The target, an AlpA family phage regulatory protein from Stenotrophomonas: MADEIALLPLKEVKQKVGISTATIYRMMARGEFPKPRKIGTKSLWFQPEIDAFILAVAAGNAWSPNMGQNMGQDLAA

The starting antibody Fv: VH: QVQLVQSGAEVKKPGASVKVSCKGSGYDFTKYVFHWVRQAPGQRLEWIGEILKKYDDTRYNQKFKGRVTLTVDISASTAYMELSSLRSEDTAVYYCARMDVLSLEYEIWGQGTLVTVSS VL: DVVMTQSPLSLPVTPGEPASISCRSSQSVLDSLGNNNLNWYLQKPGQSPQLLIYGASNRASGVPDRFSGSGSGTDFTLKISRVEAEDVGVYYCMQYLHDPNTFGQGTKVEIK

Computed backbone of the complex, before any changes:
Amino acid sequence: MADEIALLPLKEVKQKVGISTATIYRMMARGEFPKPRKIGTKSLWFQPEIDAFILAVAAGNAWSPNMGQNMGQDLAA
Amino acid sequence: QVQLVQSGAEVKKPGASVKVSCKGSGYDFTKYVFHWVRQAPGQRLEWIGEILKKYDDTRYNQKFKGRVTLTVDISASTAYMELSSLRSEDTAVYYCARMDVLSLEYEIWGQGTLVTVSS
Amino acid sequence: DVVMTQSPLSLPVTPGEPASISCRSSQSVLDSLGNNNLNWYLQKPGQSPQLLIYGASNRASGVPDRFSGSGSGTDFTLKISRVEAEDVGVYYCMQYLHDPNTFGQGTKVEIK
């Protein structure tokens, strides 16, 4: 899977993770899902963080805020 | 016990617009998801869309694309739904509902607003 | 759009008797985390809808324990163990996994 660096709107995030908007919002409020960046009036998600969330869930693990950051550091090496 | 208070009934002609207000309470109005749902006479409930102001996120039922706008006025503790280019098929009771994202067991609804579109 | 099909559409009941309402979705509402994205609502005569069940099986706040939800994927059931007069109204299922959110056609429960 390519390590894209992109900012995703909610619609694309939903399609990638396969969960409802209600669940995304609840998990963000609980610190269990990546929070968006605010760009002007839009909220956009950093794709490496969304990809790290997917990988954590696929492995049966909880996601944490540093997982997407670690992914980006690994790519830089 | 807490309830959303919606604006009063409206009678509109085809082609006009309507803006329904939904006033609530709570110390951080931006953290609630506001859903809008309508019910035409004798018909099922129909989801219109939702807004979460904290992230400026809106989702619209594609059936209403281009005709509906959802907003939240934080200072007035009020959510709004505006529907334009009204048709007779838009005659319905319009409901707002508020969901707390951390407490899914709590969902409160407004009393409904009848919008009648007739010539 | 995901079609939600309820059965029966009309359900006359005797007070004190059980009632059961079926809801079937045209696509699975079970998400990648294992949650069923299915709510049940009651609309009492002349009132707004009220949430009864969220996530297929969890009672909303203040909902009596005679109401229970079950099912997974595409097939869901709402049960009322002993119907009371205040339970009359139209019951709706709603899915919220697939855009747009969609409701069933409703099941009218009334005292016979």
């Amino acid at each position: 899977m390519a390590d894209e660096i992109a900012l995703l709107p909610l619609k694309e995030v939903k399609q990638k993770v396969g969960i409802s908007t209600a669940t995304i919002y609840r998990m963000m409020a609980r610190g269990e899902f990546p929070k968006p960046r605010k760009i002007g009036t839009k909220s956009l998600w950093f794709q490496p963080e969304i990809d790290a969330f997917i990988l954590a869930v696929a492995a049966g693990n909880a996601w944490s805020p540093n997982m997407g950051q670690n992914m980006g550091q690994d790519l830089a090496a | 016990q807490v309830q959303l208070v919606q604006s009063g009934a409206e009678v509109k002609k085809p082609g006009a617009s309507v803006k329904v207000s939904c006033k609530g309470s709570g110390y951080d109005f931006t953290k609630y998801v506001f859903h809008w749902v309508r019910q035409a006479p004798g018909q099922r409930l129909e989801w219109i869309g939702e807004i979460l102001k904290k992230y400026d996120d809106t989702r619209y039922n594609q059936k209403f694309k281009g005709r509906v706008t959802l907003t939240v006025d934080i200072s007035a503790s009020t959510a709004y739904m505006e529907l334009s280019s009204l048709r007779s098929e838009d005659t319905a009771v319009y409901y707002c509902a508020r969901m707390d994202v951390l407490s899914l067991e709590y969902e409160i609804w407004g009393q409904g607003t009848l919008v009648t579109v007739s010539s | 759009d995901v079609v939600m099909t309820q059965s029966p559409l009309s359900l006359p009941v005797t007070p004190g008797e059980p009632a059961s309402i079926s809801c079937r979705s045209s696509q699975s509402v079970l998400d990648s985390l294992g949650n069923n994205n299915l709510n049940w609502y009651l609309q009492k005569p002349g009132q707004s809808p009220q949430l009864l069940i969220y996530g297929a099986s969890n009672r909303a706040s203040g909902v009596p324990d005679r109401f229970s939800g079950s099912g997974s994927g595409t097939d869901f059931t709402l049960k009322i163990s002993r119907v009371e007069a205040e339970d009359v109204g139209v019951y709706y299922c709603m899915q919220y996994l697939h855009d747009p959110n969609t409701f069933g056609q409703g099941t009218k429960v009334e005292i016979k």

The site centres on the target's helix from T21 to R30 and the loop just before it. VH surrounds Y25 and reaches across to the strand residues K38 and S43, while VL covers I19, S20 and the nearby M27 and V57. Antibody residues carry VH or VL and are numbered sequentially along each chain; unprefixed residues are the target's. All structures and binding effects here are computed, and none has been measured. Each variant is compared with the baseline, the best design so far.

VH M99→K with VH L102→Y leaves predicted binding about the same. The methionine only grazes A22, and the lysine finds no lasting partner. The tyrosine keeps the leucine's contact with A29 and trades the one with R30 for a hydrogen bond to the A29 backbone, perhaps an even exchange. Neither swap is kept.

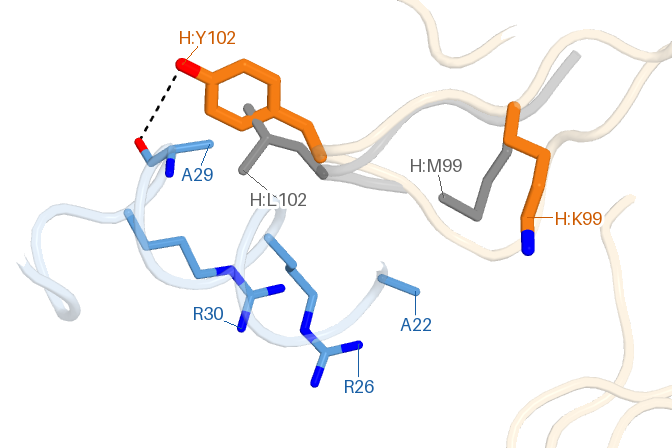
VH M99→K and VH L102→Y near A22, R26, A29 and R30, with old side chains gray, new ones orange and target residues blue. Dashes in these pictures mark polar contacts in a single prediction; the text follows the consensus of the predictions, so the two can differ.

VH Y55→N with VL D31→S is far less likely to bind, by the model. In the baseline, the tyrosine lies against M28 and P36 and makes a backbone hydrogen bond to S43, while the aspartate touches I19. The variant cannot be placed reliably on the target. Losing the ring is a plausible cause, but either swap could be responsible.

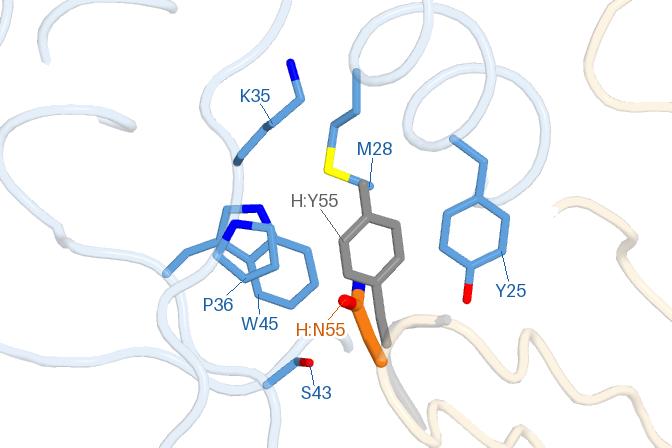
VH Y55→N, laid onto the baseline's pose, near M28, P36 and S43.

VH Y55→F alone is predicted to destabilize the complex. Phenylalanine still meets M28 and P36, keeps the backbone bond to S43 and adds one to K38, so the contacts don't explain the loss. The hydroxyl apparently matters, and the tyrosine stays.

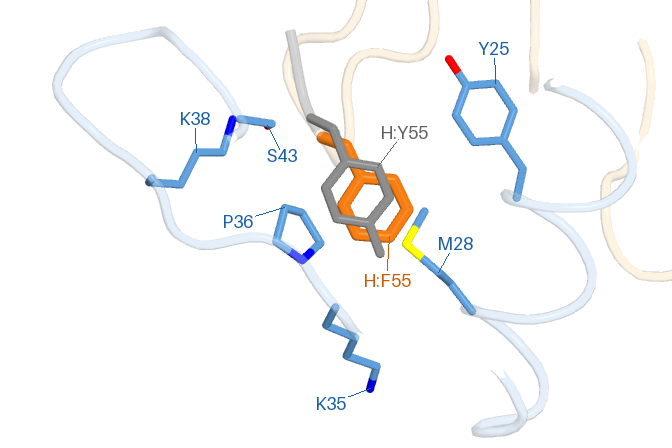
VH Y55→F beside M28, P36, K38 and S43.

Pairing VH R59→H with VH L104→P gives a predicted gain and becomes the baseline. Histidine gives up the arginine's hydrogen bond to T21 but removes a positive charge beside K14, and proline largely withdraws from R26. Meanwhile VH E50 settles against T21 and VH V101 against R26. Less repulsion or a stiffer CDR-H3 could each help, but the pair doesn't separate them.

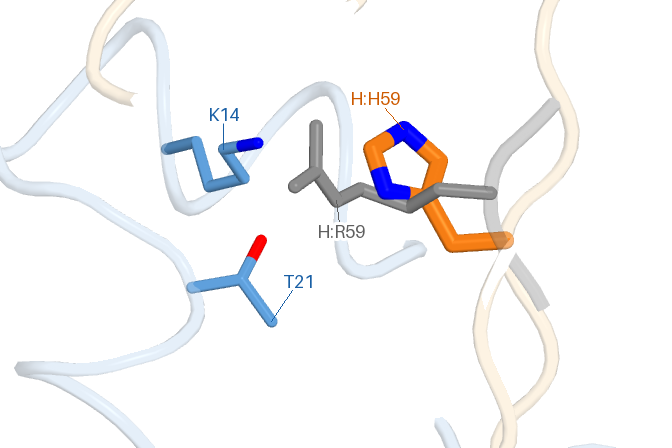
VH R59→H beside K14 and T21.

VH H59→R with VL N37→D is predicted to stabilize the complex further, and both swaps are carried forward. The arginine regains its bond to T21, along with its awkward proximity to K14. The aspartate loses the asparagine's bond to S20 and only skims S20 and T23. Negative charge may suit this lysine- and arginine-rich site, though the contacts offer no clear explanation. Arginine's return also casts doubt on charge relief as the source of the previous gain.

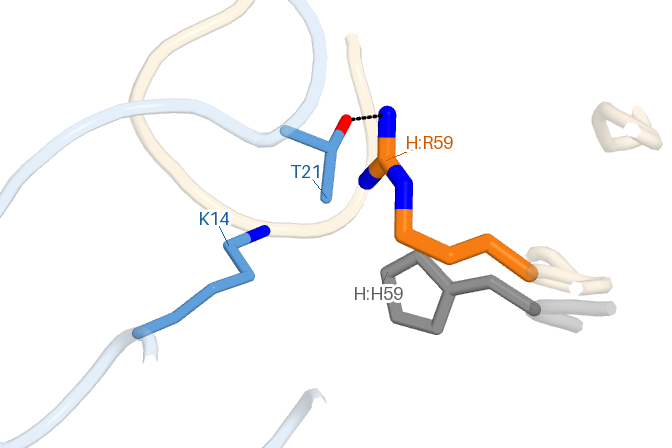
VH H59→R beside K14 and T21.

Combining VL D31→L and VL Y96→L brings a large predicted loss. The original residues rest against I19 and against S20 and A22, respectively, and the variant has no dependable binding geometry to inspect. Both variants that replace VL D31 have now fared this way, which hints that it matters, although each includes another swap.

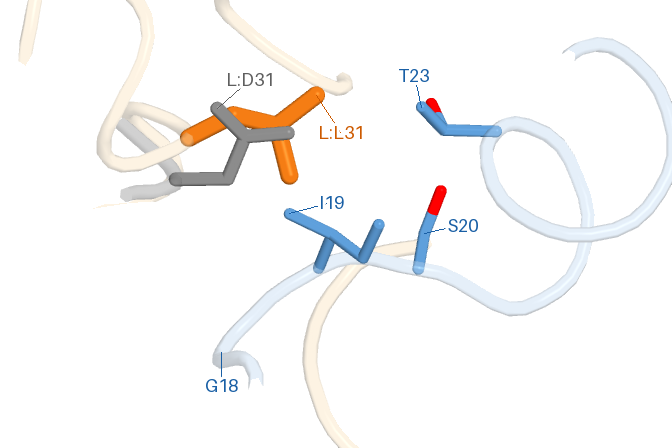
VL D31→L, laid onto the baseline's pose, near G18, I19, S20 and T23.

VL L33→I makes no appreciable predicted difference and is not adopted. Isoleucine covers the same hydrophobic patch of I19, M27 and V57, so the exact branching seems unimportant. Elsewhere, VH D56 gains contact with K38 and VL D31 slips off I19.

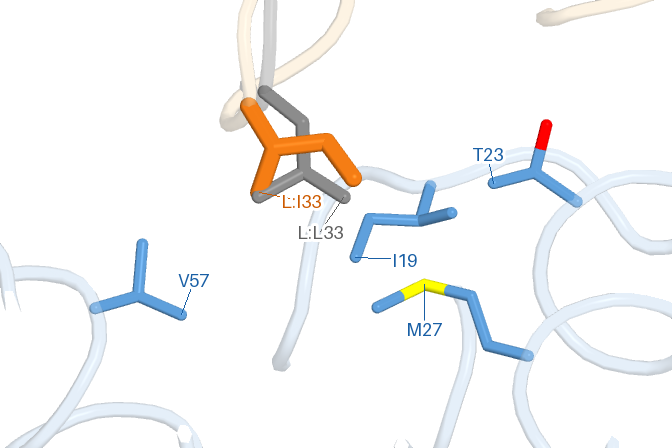
VL L33→I among I19, T23, M27 and V57.

With VH V33→L and VL L33→N, the antibody is less likely to bind, by the model. The larger VH residue keeps Y25 and reaches A22, which VL Y96 no longer touches. The asparagine scarcely engages I19, M27 or V57. A polar amide facing that greasy patch is the likelier culprit, though crowding near A22 may contribute.

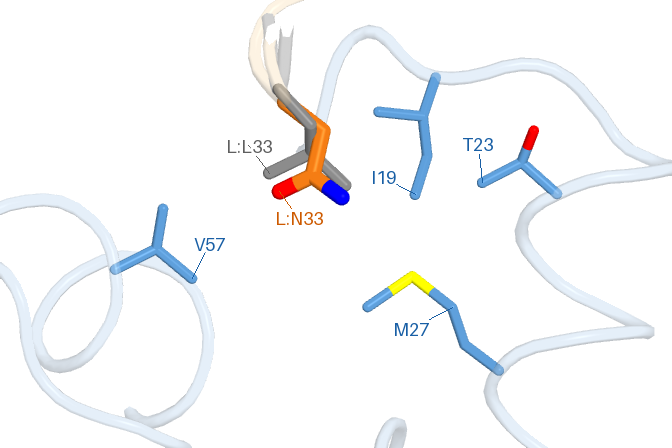
VL L33→N among I19, T23, M27 and V57.

The single swap VH D57→L is predicted to stabilize the complex and joins the baseline. The aspartate touches L10 and Y25 and hydrogen-bonds to the latter. Leucine gives up that bond and nestles against Y25, S43 and W45, while its neighbour VH D56 closes on K38. This aromatic corner probably gains more from nonpolar cover than from a carboxylate, which is costly to strip of water.

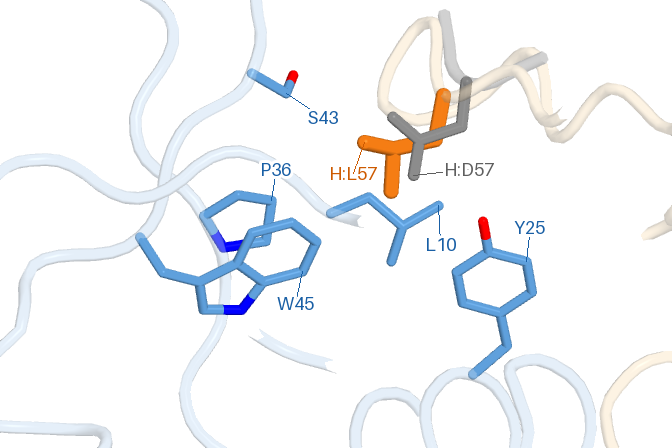
VH D57→L near L10, Y25, S43 and W45.

VH V101→I with VL D37→N is neutral in the prediction, so the baseline stands. Isoleucine meets Y25 and R26 as valine does, the asparagine recovers its bond to S20, and VH D56 loses its close fit with K38. Unless the swaps offset each other, the charge on VL D37 counts for little.

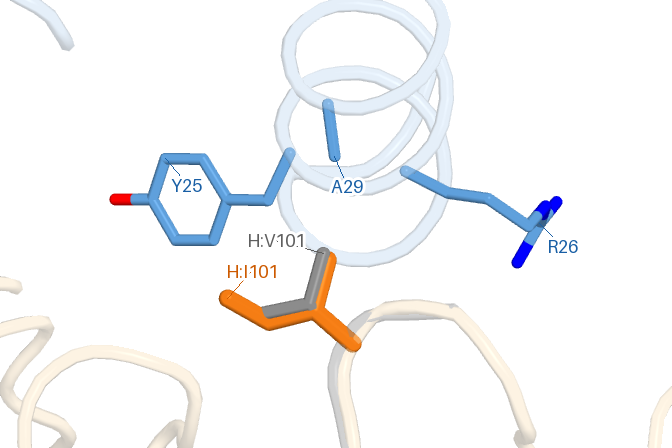
VH V101→I beside Y25, R26 and A29.

Predicted binding also holds steady with VH L102→I, which is left behind. Isoleucine retains A29 but lets go of R30, and VH D56 again eases away from K38. Neither lost contact appears decisive.

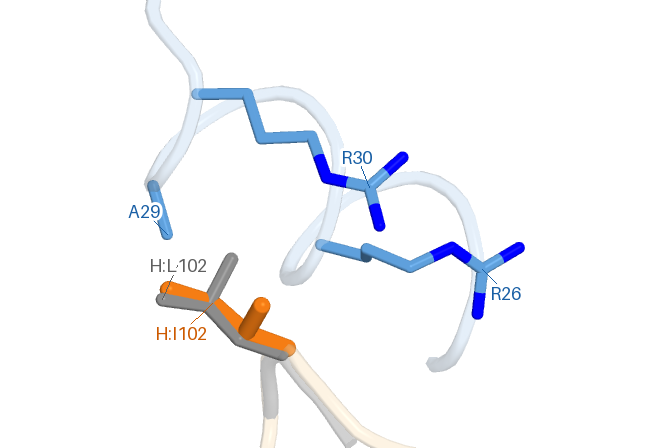
VH L102→I beside R26, A29 and R30.

VH P104→W is about as likely to bind as the baseline, by the model. Where proline hardly reaches R26, tryptophan spreads over A22, T23 and R26, and VH L102 adds a backbone hydrogen bond to R26. The extra contact buys nothing evident, perhaps because the loop loses proline's rigidity. Proline stays.

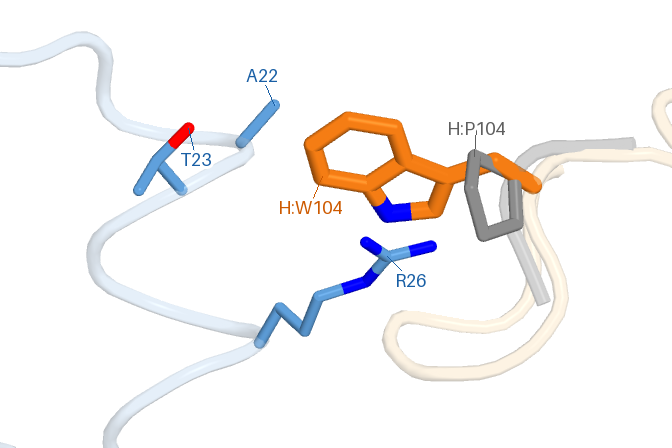
VH P104→W near A22, T23 and R26.

VH V101→P produces neither a predicted gain nor a loss, and valine is retained. Both side chains sit against Y25 and R26, suggesting that another compact nonpolar residue can do this job.

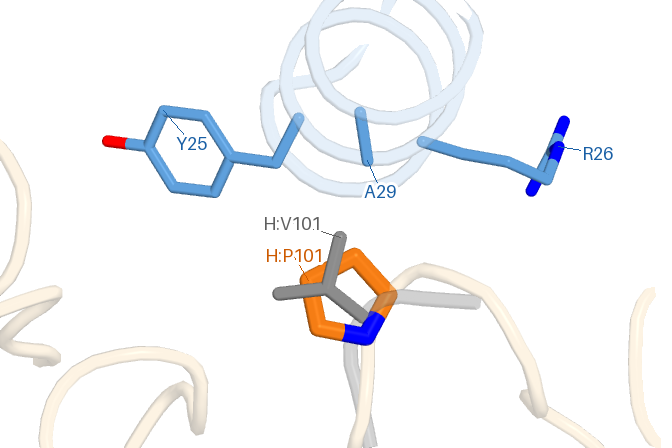
VH V101→P beside Y25, R26 and A29.

Together, VH V101→I and VL Y96→E leave the prediction essentially unchanged and are not kept. Isoleucine again holds Y25 and R26, and VH D56 loosens from K38. Glutamate only brushes S20 and A22, where the tyrosine lies snugly. That ring therefore looks dispensable, which adds to the suspicion that VL D31→L drives the earlier loss.

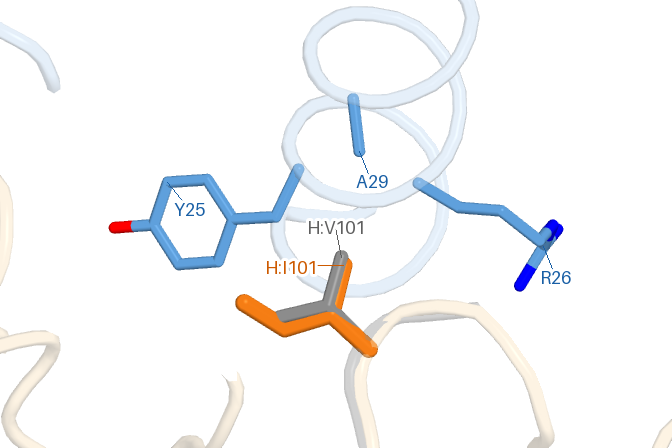
VH V101→I with Y25, R26 and A29.

VH V101→A with VL L33→D is predicted to destabilize the complex severely. Alanine still touches Y25 and R26, and VH E50 gains a hydrogen bond to Y25. The aspartate, however, loses V57 and makes only glancing contact with I19, T23 and M27. Charge at the hydrophobic patch is the probable cause, echoing the asparagine variant, though the smaller alanine may share the blame.

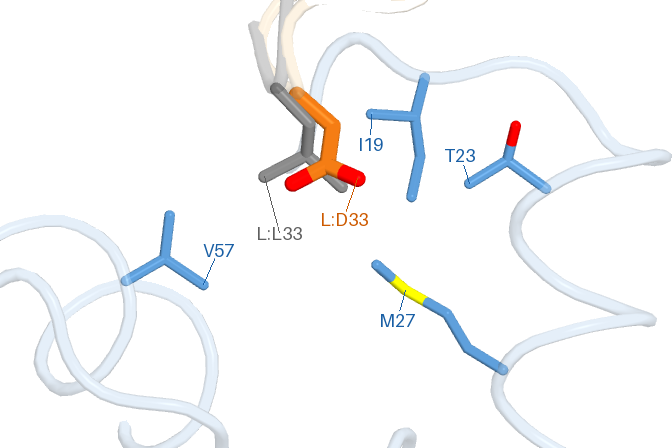
VL L33→D among I19, T23, M27 and V57.

VH R59→Q with VL S32→T comes out level in the model, and neither is adopted. Glutamine turns the like-charge encounter with K14 into a hydrogen bond, keeps the bond to T21 and touches L10. Threonine preserves serine's bonds to the V17 and G18 backbone. VL L97 replaces VL Y96 against S20, and VH E50 loses a bond to T21, which may cancel any benefit.

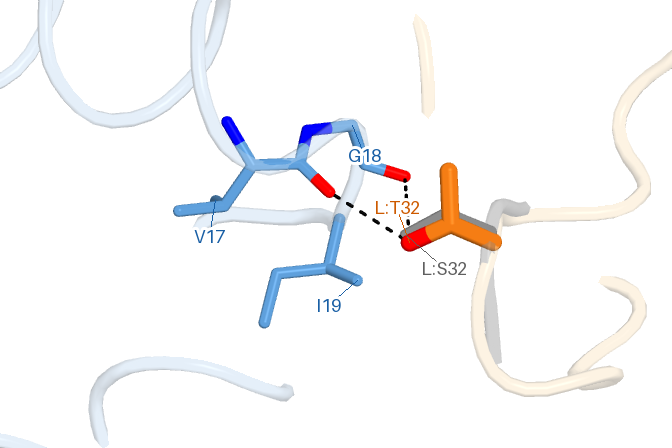
VL S32→T beside V17, G18 and I19.

The best design carries VH D57→L, VH L104→P and VL N37→D, and by the model it is far more likely to bind than the start. Its sequence is: VH: QVQLVQSGAEVKKPGASVKVSCKGSGYDFTKYVFHWVRQAPGQRLEWIGEILKKYDLTRYNQKFKGRVTLTVDISASTAYMELSSLRSEDTAVYYCARMDVLSPEYEIWGQGTLVTVSS VL: DVVMTQSPLSLPVTPGEPASISCRSSQSVLDSLGNNDLNWYLQKPGQSPQLLIYGASNRASGVPDRFSGSGSGTDFTLKISRVEAEDVGVYYCMQYLHDPNTFGQGTKVEIK

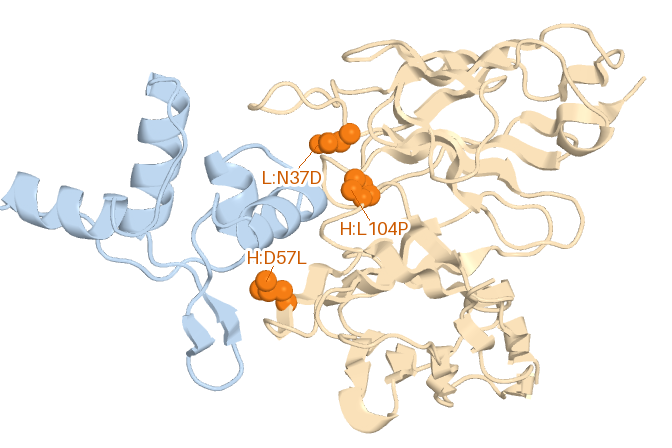
The final complex, with the target pale blue, the antibody pale orange and the side chains that differ from the start as orange spheres.

The predictions favor nonpolar cover in two places. One is the surface around Y25 and W45, where VH L57, the only swap to show a gain on its own, joins VH V33, VH L52 and VH V101 around the tyrosine. The other is the patch of I19, M27 and V57, which suits leucine or isoleucine at VL 33. They also favor tyrosine over phenylalanine at VH 55, against M28 and P36. Around these, the best design keeps salt bridges from VH D56 to K38 and VL D99 to K14, neither tested by a swap, and a small hydroxyl residue at VL 32 facing the target's backbone.

There is latitude at VH 59, VH 101, VH 102 and VH 104, where extra bulk or hydrogen bonds need not improve predicted binding. The changes to avoid are a polar or charged residue at VL 33, a carboxylate at VH 57, and replacement of VH Y55 or VL D31, bearing in mind that both VL warnings rest on paired swaps.